The target is a DinB superfamily protein from Bacteroidota, and the binder is an 86-residue minibinder. The site poses a mixed problem: greasy side chains lie among glutamines, lysines and acids on a largely helical surface, so a binder has to cover the first without stranding the second. Everything here is computed, not measured: both the complexes and the outcomes drawn from them are model predictions.

Target sequence: MEDVTFIKQRLAKHVKGGEAFMPVEEMLKFAEFNMLGVRPEHLPYSFYEIFHHIRFTQKDILDYYKDPSYKAPSWPKDYWPDHKAPPSSKEWEVLKDSYFEERAILIQLILNEENELFAPFNQETDHTLFREVLLIIEHTAYHTGQLLLILRELGRYPA
Starting binder sequence: SLEKAYELLTNLALVVEDPAPIEKLADAWFEGIAAGGEKNEAALVAYTIERLEKHLAEVRARPPSGYRNVVIRAVEEVLAFFRSLQ

A model of the two together, with the target as the first chain:
């Protein structure tokens, strides 16, 4: 019992970041609205496109865990935004809020004693909450590396 | 138990936007565990309630958002636990 609780707390901490990758909220401190749609010369995505993709993939995995009837969106088109920049500052603020709300919900799901970490959660696969959380951590870490590169290429991250 | 209080506070710190005040509360409960649970537990419960109520008020003062609402509910659940100890 205490061992599972410890593992869950460790996973939740890695979801927040700061262990081996910079937390998203720290990245956001350097991301001014007017640069969000700029694709650096050597990178195929803008800051907005990568952040949108981080949030969408986390949400996709969260919905897959929570909803037995969930139907995955169309890969790859639906996992990326239609535009390089947010439509408005309001839509940008909503996207950021959605990411943090959904991350907090995920952390609560991990920490909830009733949710089994290692048992399959649906009948079609042997996928576990543990597997899904590892995917989120891995995916977020990979893409926050891209966010940092974008910030550095645009002169937004201090040397 | 002292261990349950510590667990709830450490878990809450993982959910809230500003964990420092919650981590300080968890530290106080950990010190109570280390002291063998003989300290004034009723006073620690009352202190924890006061601090959680303060934190809740601060979160409620922020602009409405989905994230704010998740944090509010998390603090309220932990607050209910400590109120049940009085």
């Amino acid at each position: 019992m205490e061992d599972v609780t410890f593992i869950k707390q460790r996973l939740a901490k890695h979801v927040k970041g700061g262990e081996a990758f910079m937390p998203v909220e720290e990245m956001l401190k350097f991301a001014e609205f007017n640069m969000l749609g700029v694709r650096p010369e050597h990178l195929p995505y803008s800051f907005y496109e990568i952040f949108h993709h981080i949030r969408f993939t986390q949400k996709d995995i969260l919905d897959y865990y929570k909803d037995p009837s969930y139907k995955a969106p169309s890969w790859p088109k639906d996992y990326w935004p239609d535009h390089k920049a947010p439509p408005s500052s309001k839509e940008w603020e909503v996207l950021k809020d959605s990411y943090f709300e959904e991350r907090a919900i995920l952390i609560q799901l991990i920490l909830n004693e009733e949710n089994e970490l290692f048992a399959p959660f649906n009948q079609e696969t042997d996928h576990t909450l543990f597997r899904e959380v590892l995917l989120i951590i891995e995916h977020t870490a990979y893409h926050t590396g891209q966010l940092l590169l974008i910030l550095r290429e645009l002169g937004r991250y201090p040397a | 138990s002292l261990e349950k209080a510590y667990e709830l506070l450490t878990n809450l710190a993982l959910v809230v936007e500003d964990p420092a005040p919650i981590e300080k509360l968890a530290d106080a409960w950990f010190e109570g565990i280390a002291a063998g649970g003989e300290k004034n537990e009723a006073a620690l419960v009352a202190y924890t309630i006061e601090r959680l109520e303060k934190h809740l008020a601060e979160v409620r003062a922020r602009p409405p958002s989905g994230y704010r609402n998740v944090v509010i509910r998390a603090v309220e659940e932990v607050l209910a636990f400590f109120r049940s100890l009085q």

On the target, I105, I107, L111, A104 and F100 offer hydrophobic surface, Q9 and Q108 offer amides, K13 and K16 are positive, and D97 and E101 are negative. The binder meets them with two helices. On helix 1, T10 and N11 hydrogen-bond to Q9, L14 lies against Q9, K13 and L111, V15 covers Q108, and K4 forms a salt bridge with E113. At the start of helix 4, S65, G66 and Y67 hydrogen-bond to D97, the last two through their backbones, while Y67 also covers F100, E101 and A104, and V70 touches I105. This design is the first parent.

Trial 1 combines E to R at position 3, A to V at position 13 and A to E at position 74. The set is predicted to be deleterious, so the parent stays. Position 3, on helix 1, has no steady target contact before or after. V13 gains a backbone hydrogen bond to the target's K16, but L14 loses its own to the same residue. On helix 4, E74 now rests on Q108, where A74 made only slight contact. These contacts roughly balance and don't explain the drop.

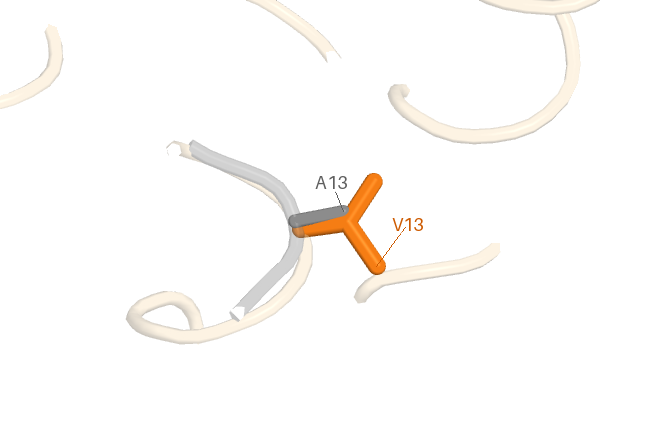
Overlay at binder position 13 for A to V, with the old side chain in gray and the new one in orange; no target residue, which would be blue, is close enough to be drawn. The close-ups each come from a single predicted structure, whose polar contacts are dashed; the description keeps to bonds found in a majority of the models.

Trial 2 makes two swaps on helix 1, E to L at position 7 and L to E at position 14. Binding is predicted to be about unchanged, and the parent is kept. E7 sits near the target's E113, a like charge; L7 removes that clash but finds only glancing contacts, and K4 loses its salt bridge with E113. E14 gives up Q9, keeps L111, and forms salt bridges with K13 and K16. The new charge pairs probably offset the lost greasy contact.

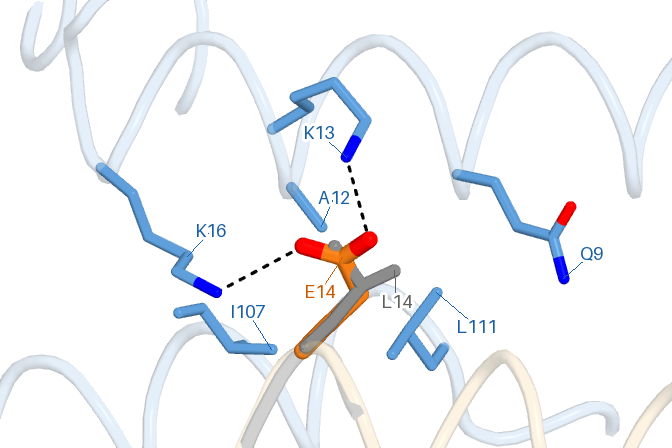
L to E at binder position 14, with target residues Q9, A12, K13, K16, I107 and L111.

Trial 3 brings T to V at position 10, V to I at position 15 and E to D at position 17. Together they are predicted to boost binding, and all three carry forward into a new parent. V10 trades a hydrogen bond to Q9 for packing against it. I15 keeps V15's contact with Q108 and adds L111, while position 17, in the loop after helix 1, touches nothing steadily. The larger greasy side chain at 15 is a plausible contributor, though the swaps aren't separated.

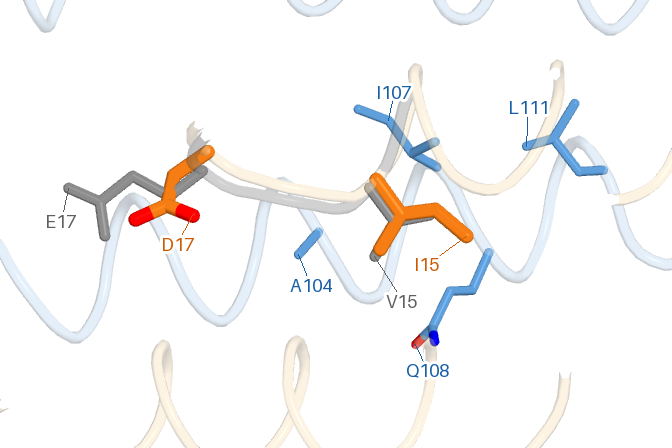
V to I at binder position 15 and E to D at position 17, with target residues A104, I107, Q108 and L111.

Trial 4 changes three neighbors on helix 4: G to A at position 66, Y to N at position 67 and V to I at position 70. The variant ranks far lower than the parent, which stays. In the parent, G66 and Y67 give backbone hydrogen bonds to D97, Y67 covers F100, E101 and A104, and V70 meets I105. The model no longer settles on a placement for the variant, so its new contacts can't be read. Asparagine can't replace the tyrosine's aromatic surface, which may be part of the loss.

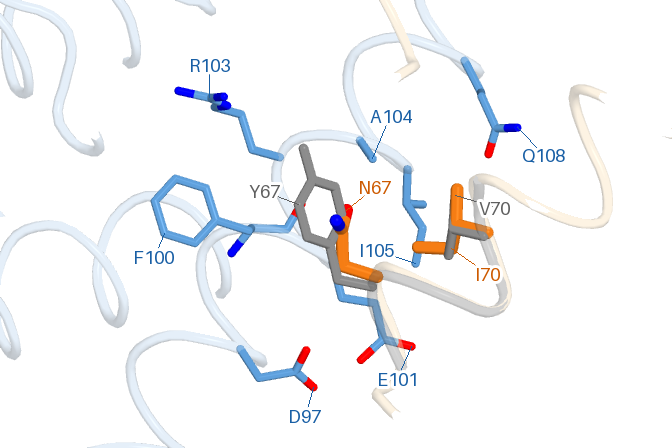
Y to N at binder position 67 and V to I at position 70, with the variant laid onto the earlier design's pose and target residues D97, F100, E101, R103, A104, I105 and Q108.

Trial 5 pairs L to V at position 14 with Y to W at position 67 and V to A at position 70. It is predicted to diminish binding severely, and nothing is kept. L14 had been touching Q9, A12, K13 and L111; valine and alanine are both smaller than what they replace, so lost greasy contact is a likely factor. Tryptophan keeps an aromatic ring at 67, but the binding pose is again uncertain and the three effects can't be told apart.

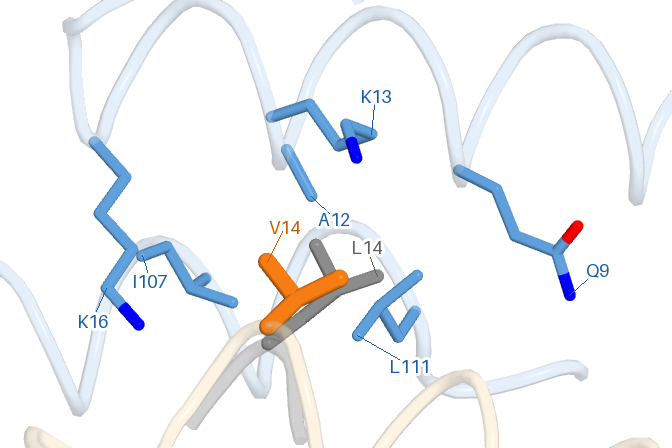
L to V at binder position 14, with target residues Q9, A12, K13, K16, I107 and L111.

Trial 6 returns to helix 1 with N to A at position 11 and I to T at position 15. This pair, too, is predicted to be strongly deleterious, leaving the parent in place. N11 hydrogen-bonds to Q9 and lies against L111; alanine has no amide to offer. I15 covers Q108 and L111, and threonine puts a polar group there. Either loss could matter, and no reliable docked arrangement remains to show which.

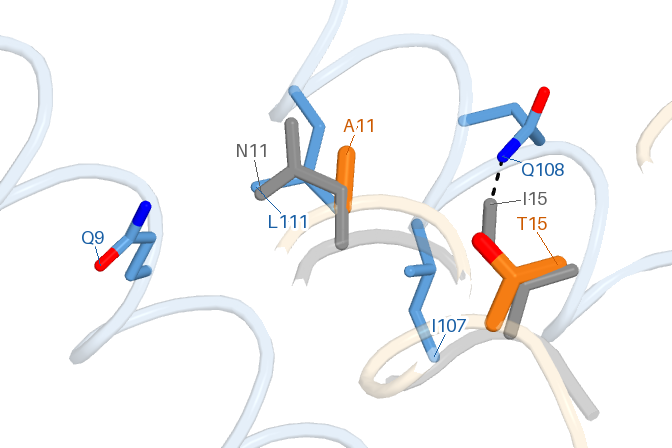
N to A at binder position 11 and I to T at position 15, with target residues Q9, I107, Q108 and L111.

Trial 7 tries I to L at position 15 with S to H at position 65, in the loop before helix 4. The pair ranks far lower, and the parent holds. L15 keeps Q108, gains A104 and I107, and loses L111. H65 rests against D97 without S65's hydrogen bond, and G66 loses its backbone hydrogen bond to D97 as well. Weaker polar contact with that acid is the likelier reason, since leucine is as greasy as isoleucine.

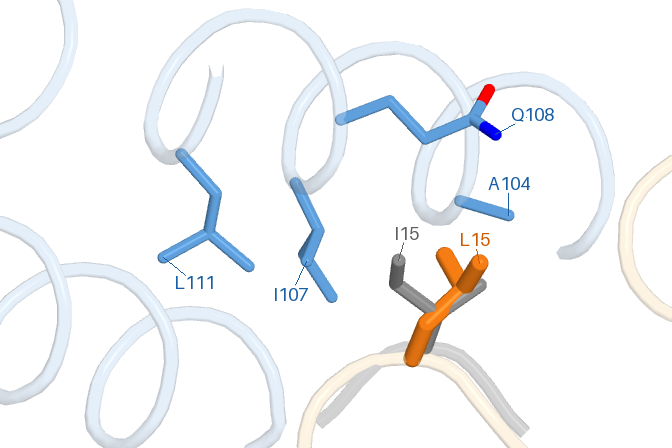
I to L at binder position 15, with target residues A104, I107, Q108 and L111.

Trial 8 swaps E to N at position 7 and L to A at position 8, both on helix 1. The result is predicted to be beneficial, and both swaps enter the new parent. E7 touches T5 but sits close to E113, negative beside negative; N7 is neutral and hydrogen-bonds to Q9. K4 loses its salt bridge with E113, evidently without cancelling the gain. Position 8 has no steady target contact either way. Relief of the charge repulsion is a reasonable inference.

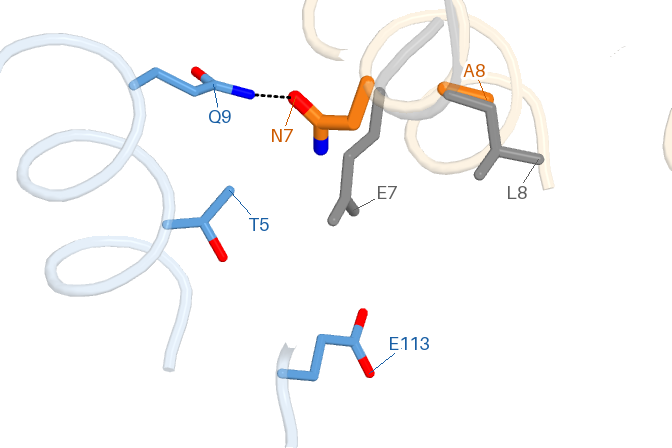
E to N at binder position 7 and L to A at position 8, with target residues T5, Q9 and E113.

Trial 9 joins L to H at position 14, V to I at position 16 and Y to W at position 67. A large loss is predicted, so the parent is unchanged. Histidine is more polar than the leucine that lay against L111, which may hurt. V16, in the loop after helix 1, contributes a backbone hydrogen bond to K16, and Y67 holds its usual place over F100. With the pose unresolved, blame can't be assigned among the three.

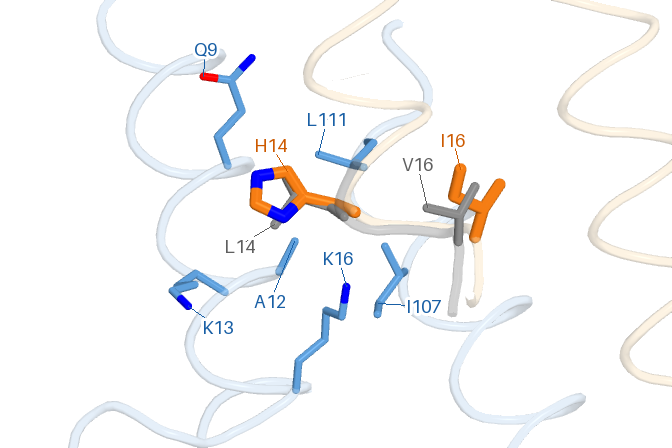
L to H at binder position 14 and V to I at position 16, with target residues Q9, A12, K13, K16, I107 and L111.

Trial 10 places two tyrosines on helix 1, N to Y at position 11 and I to Y at position 15. Binding is predicted to fall far, and the parent survives. N11 had joined Q9 and L111, and I15 had covered Q108 and L111. Tyrosine is bulkier than either residue, so crowding is a fair guess, but the model gives no dependable placement to confirm it.

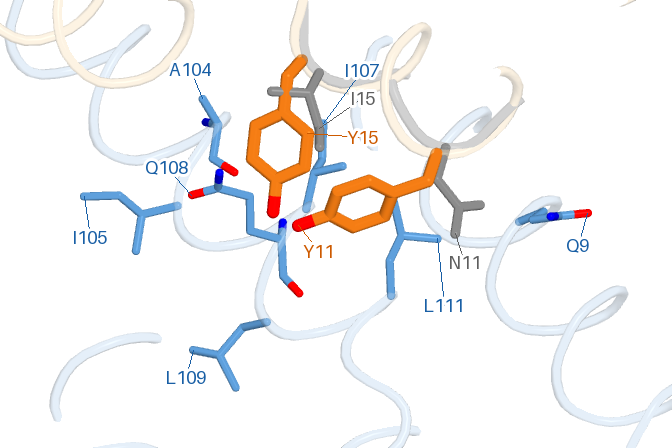
N to Y at binder position 11 and I to Y at position 15, with the variant laid onto the earlier design's pose and target residues Q9, A104, I105, I107, Q108, L109 and L111.

Trial 11 tests E to F at position 3, N to S at position 7 and L to Y at position 14. The set ranks much lower than the parent, which remains. F3 finds no steady partner, and S7 keeps the hydrogen bond to Q9. Y14 retains Q9, A12, K13 and its backbone bond to K16 but loses L111. I15 also loses L111, and A13 its backbone bond to K16. Less greasy cover over L111 probably contributes.

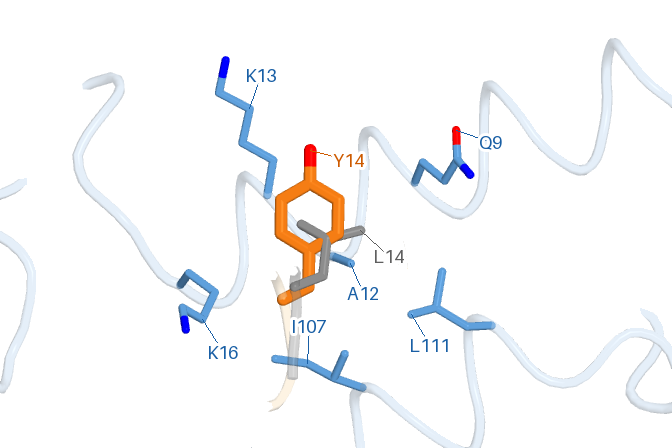
L to Y at binder position 14, with target residues Q9, A12, K13, K16, I107 and L111.

Trial 12 applies P to E at position 19, G to D at position 66 and Y to K at position 67. It is predicted to be highly deleterious, and the parent stays. P19, on helix 2, has no steady target contact. D66 would bring a negative charge to a residue that meets the target's D97, a probable source of repulsion. K67 also gives up the aromatic ring, but no trustworthy pose shows what replaces it.

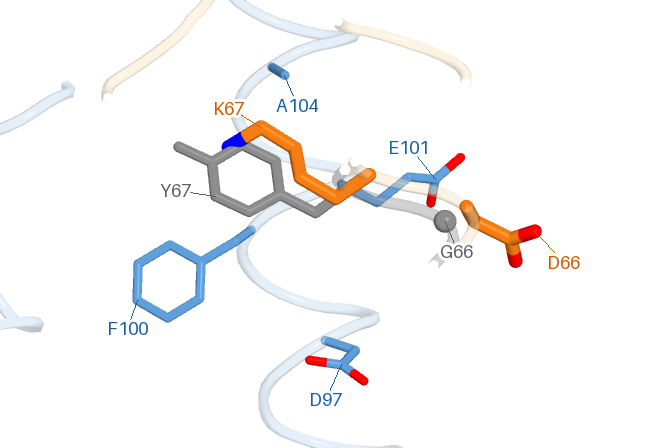
G to D at binder position 66 and Y to K at position 67, with target residues D97, F100, E101 and A104.

Trial 13 takes Y to F at position 6 on helix 1, with A to K at position 28 and G to E at position 32 on helix 2. Together they are predicted to boost binding, and they form the new parent. None of the three residues has a steady target contact before or after, so the interface doesn't explain the gain. An effect on the binder's own fold is possible, but nothing here shows it.

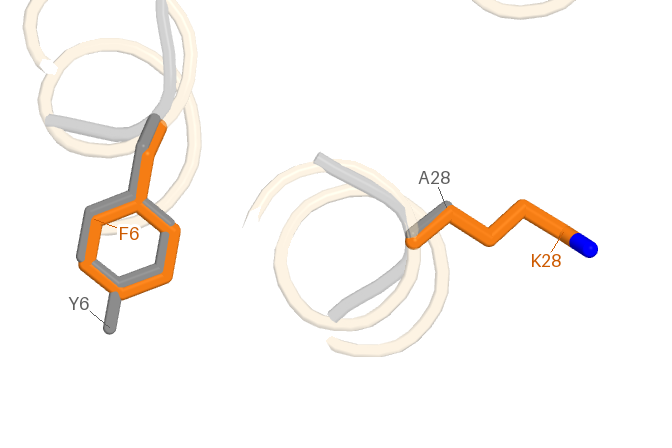
Y to F at binder position 6 and A to K at position 28, with no target residue close enough to be drawn.

Trial 14 offers N to E at position 7, I to V at position 15 and E to R at position 38. The variant ranks lower, and the parent is retained. E7 loses the hydrogen bond to Q9 and again sits near E113, while V15 keeps Q108 but drops L111. Position 38, in a loop, touches nothing steadily. Renewed charge repulsion and a smaller greasy side chain both fit the decline.

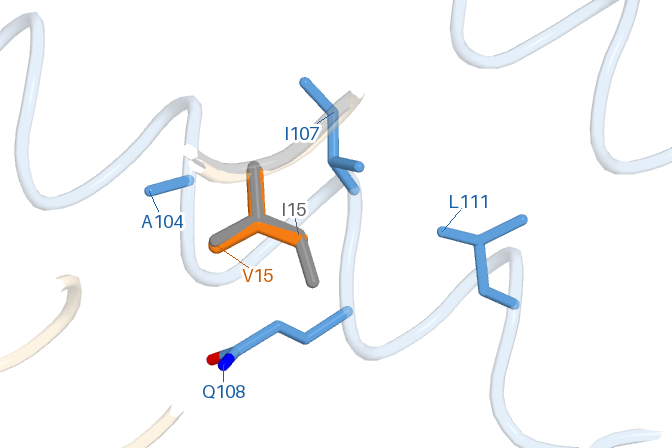
I to V at binder position 15, with target residues A104, I107, Q108 and L111.

Trial 15 sets N to L at position 7, L to I at position 14 and S to D at position 65. Predicted binding drops sharply, and the parent is kept. L7 touches M1 and T5 but loses Q9. I14 keeps every contact L14 had, so its contacts don't account for the loss. D65 faces D97, and Y67 loses its backbone hydrogen bond there along with its contact with E101. Repulsion between the two acids is the clearest candidate.

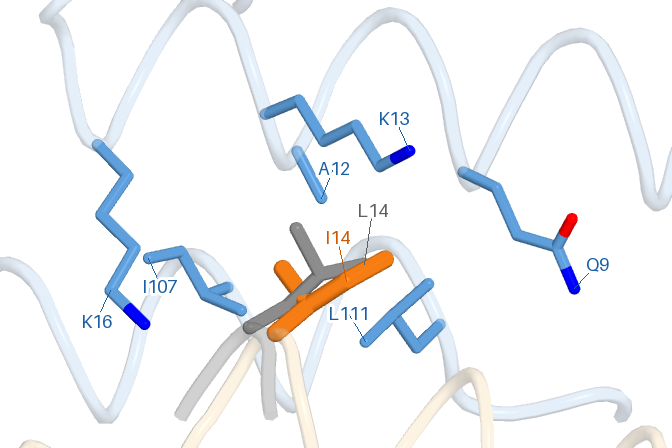
L to I at binder position 14, with target residues Q9, A12, K13, K16, I107 and L111.

Trial 16 puts Y to K at position 67 beside V to H at position 70. The pair is predicted to be severely deleterious, so the parent stands. K67 still reaches F100 and A104 but sits near R103, positive beside positive, and loses both E101 and the backbone bond to D97. H70 trades A104 for E101 and I105 and gains a backbone bond to Q108. S65 also loses D97. The repulsion at R103 may outweigh what histidine adds.

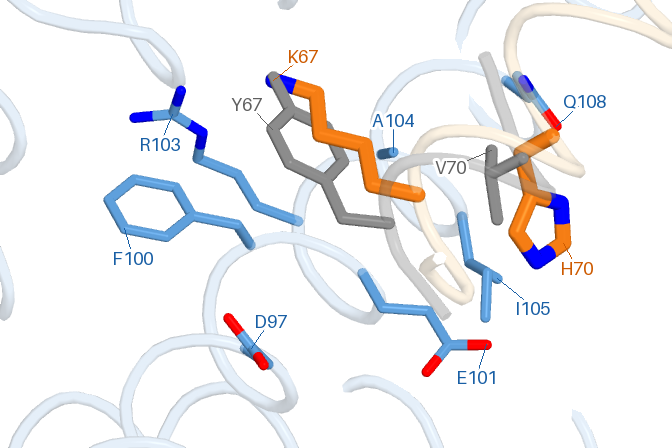
Y to K at binder position 67 and V to H at position 70, with target residues D97, F100, E101, R103, A104, I105 and Q108.

The parent from trial 13 is therefore the overall best, and it is predicted to bind far better than the starting design.

Final binder sequence: SLEKAFNALVNLALIVDDPAPIEKLADKWFEEIAAGGEKNEAALVAYTIERLEKHLAEVRARPPSGYRNVVIRAVEEVLAFFRSLQ

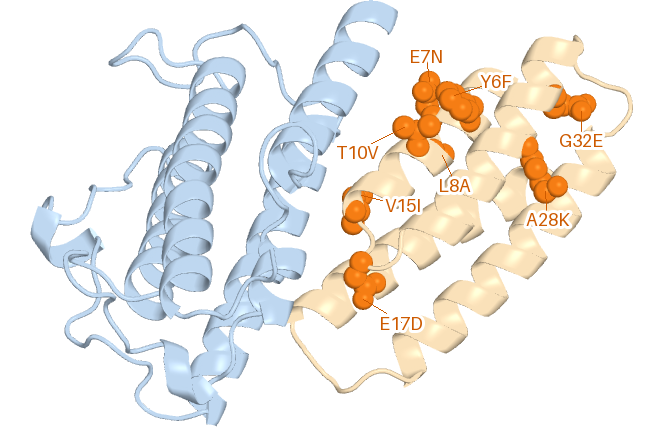
The whole final complex, with the target in pale blue, the binder in pale orange, and the side chains that differ from the start shown as orange spheres.

The predictions favor a binder that treats this site as two linked patches. On helix 1, position 15 favors isoleucine, which reaches both Q108 and L111; valine, leucine, threonine and tyrosine all appear in lower-ranked sets. Position 14 favors leucine, although glutamate came out neutral beside another swap, perhaps because K13 and K16 lie close. Position 11 favors asparagine for Q9 and L111, and position 7 favors a small neutral polar residue over an acid near E113. Valine at 10 belongs to a winning set but was never tested alone.

Around D97, the safest choice is to keep S65, G66 and Y67 together: every set that alters any of them falls far. Keep the tyrosine's ring over F100 and A104, and a modest greasy residue such as valine at 70. Avoid acids facing D97 or E113, and a lysine at 67 near R103. Because the swaps were tried in groups, these are preferences to test one at a time, not settled rules.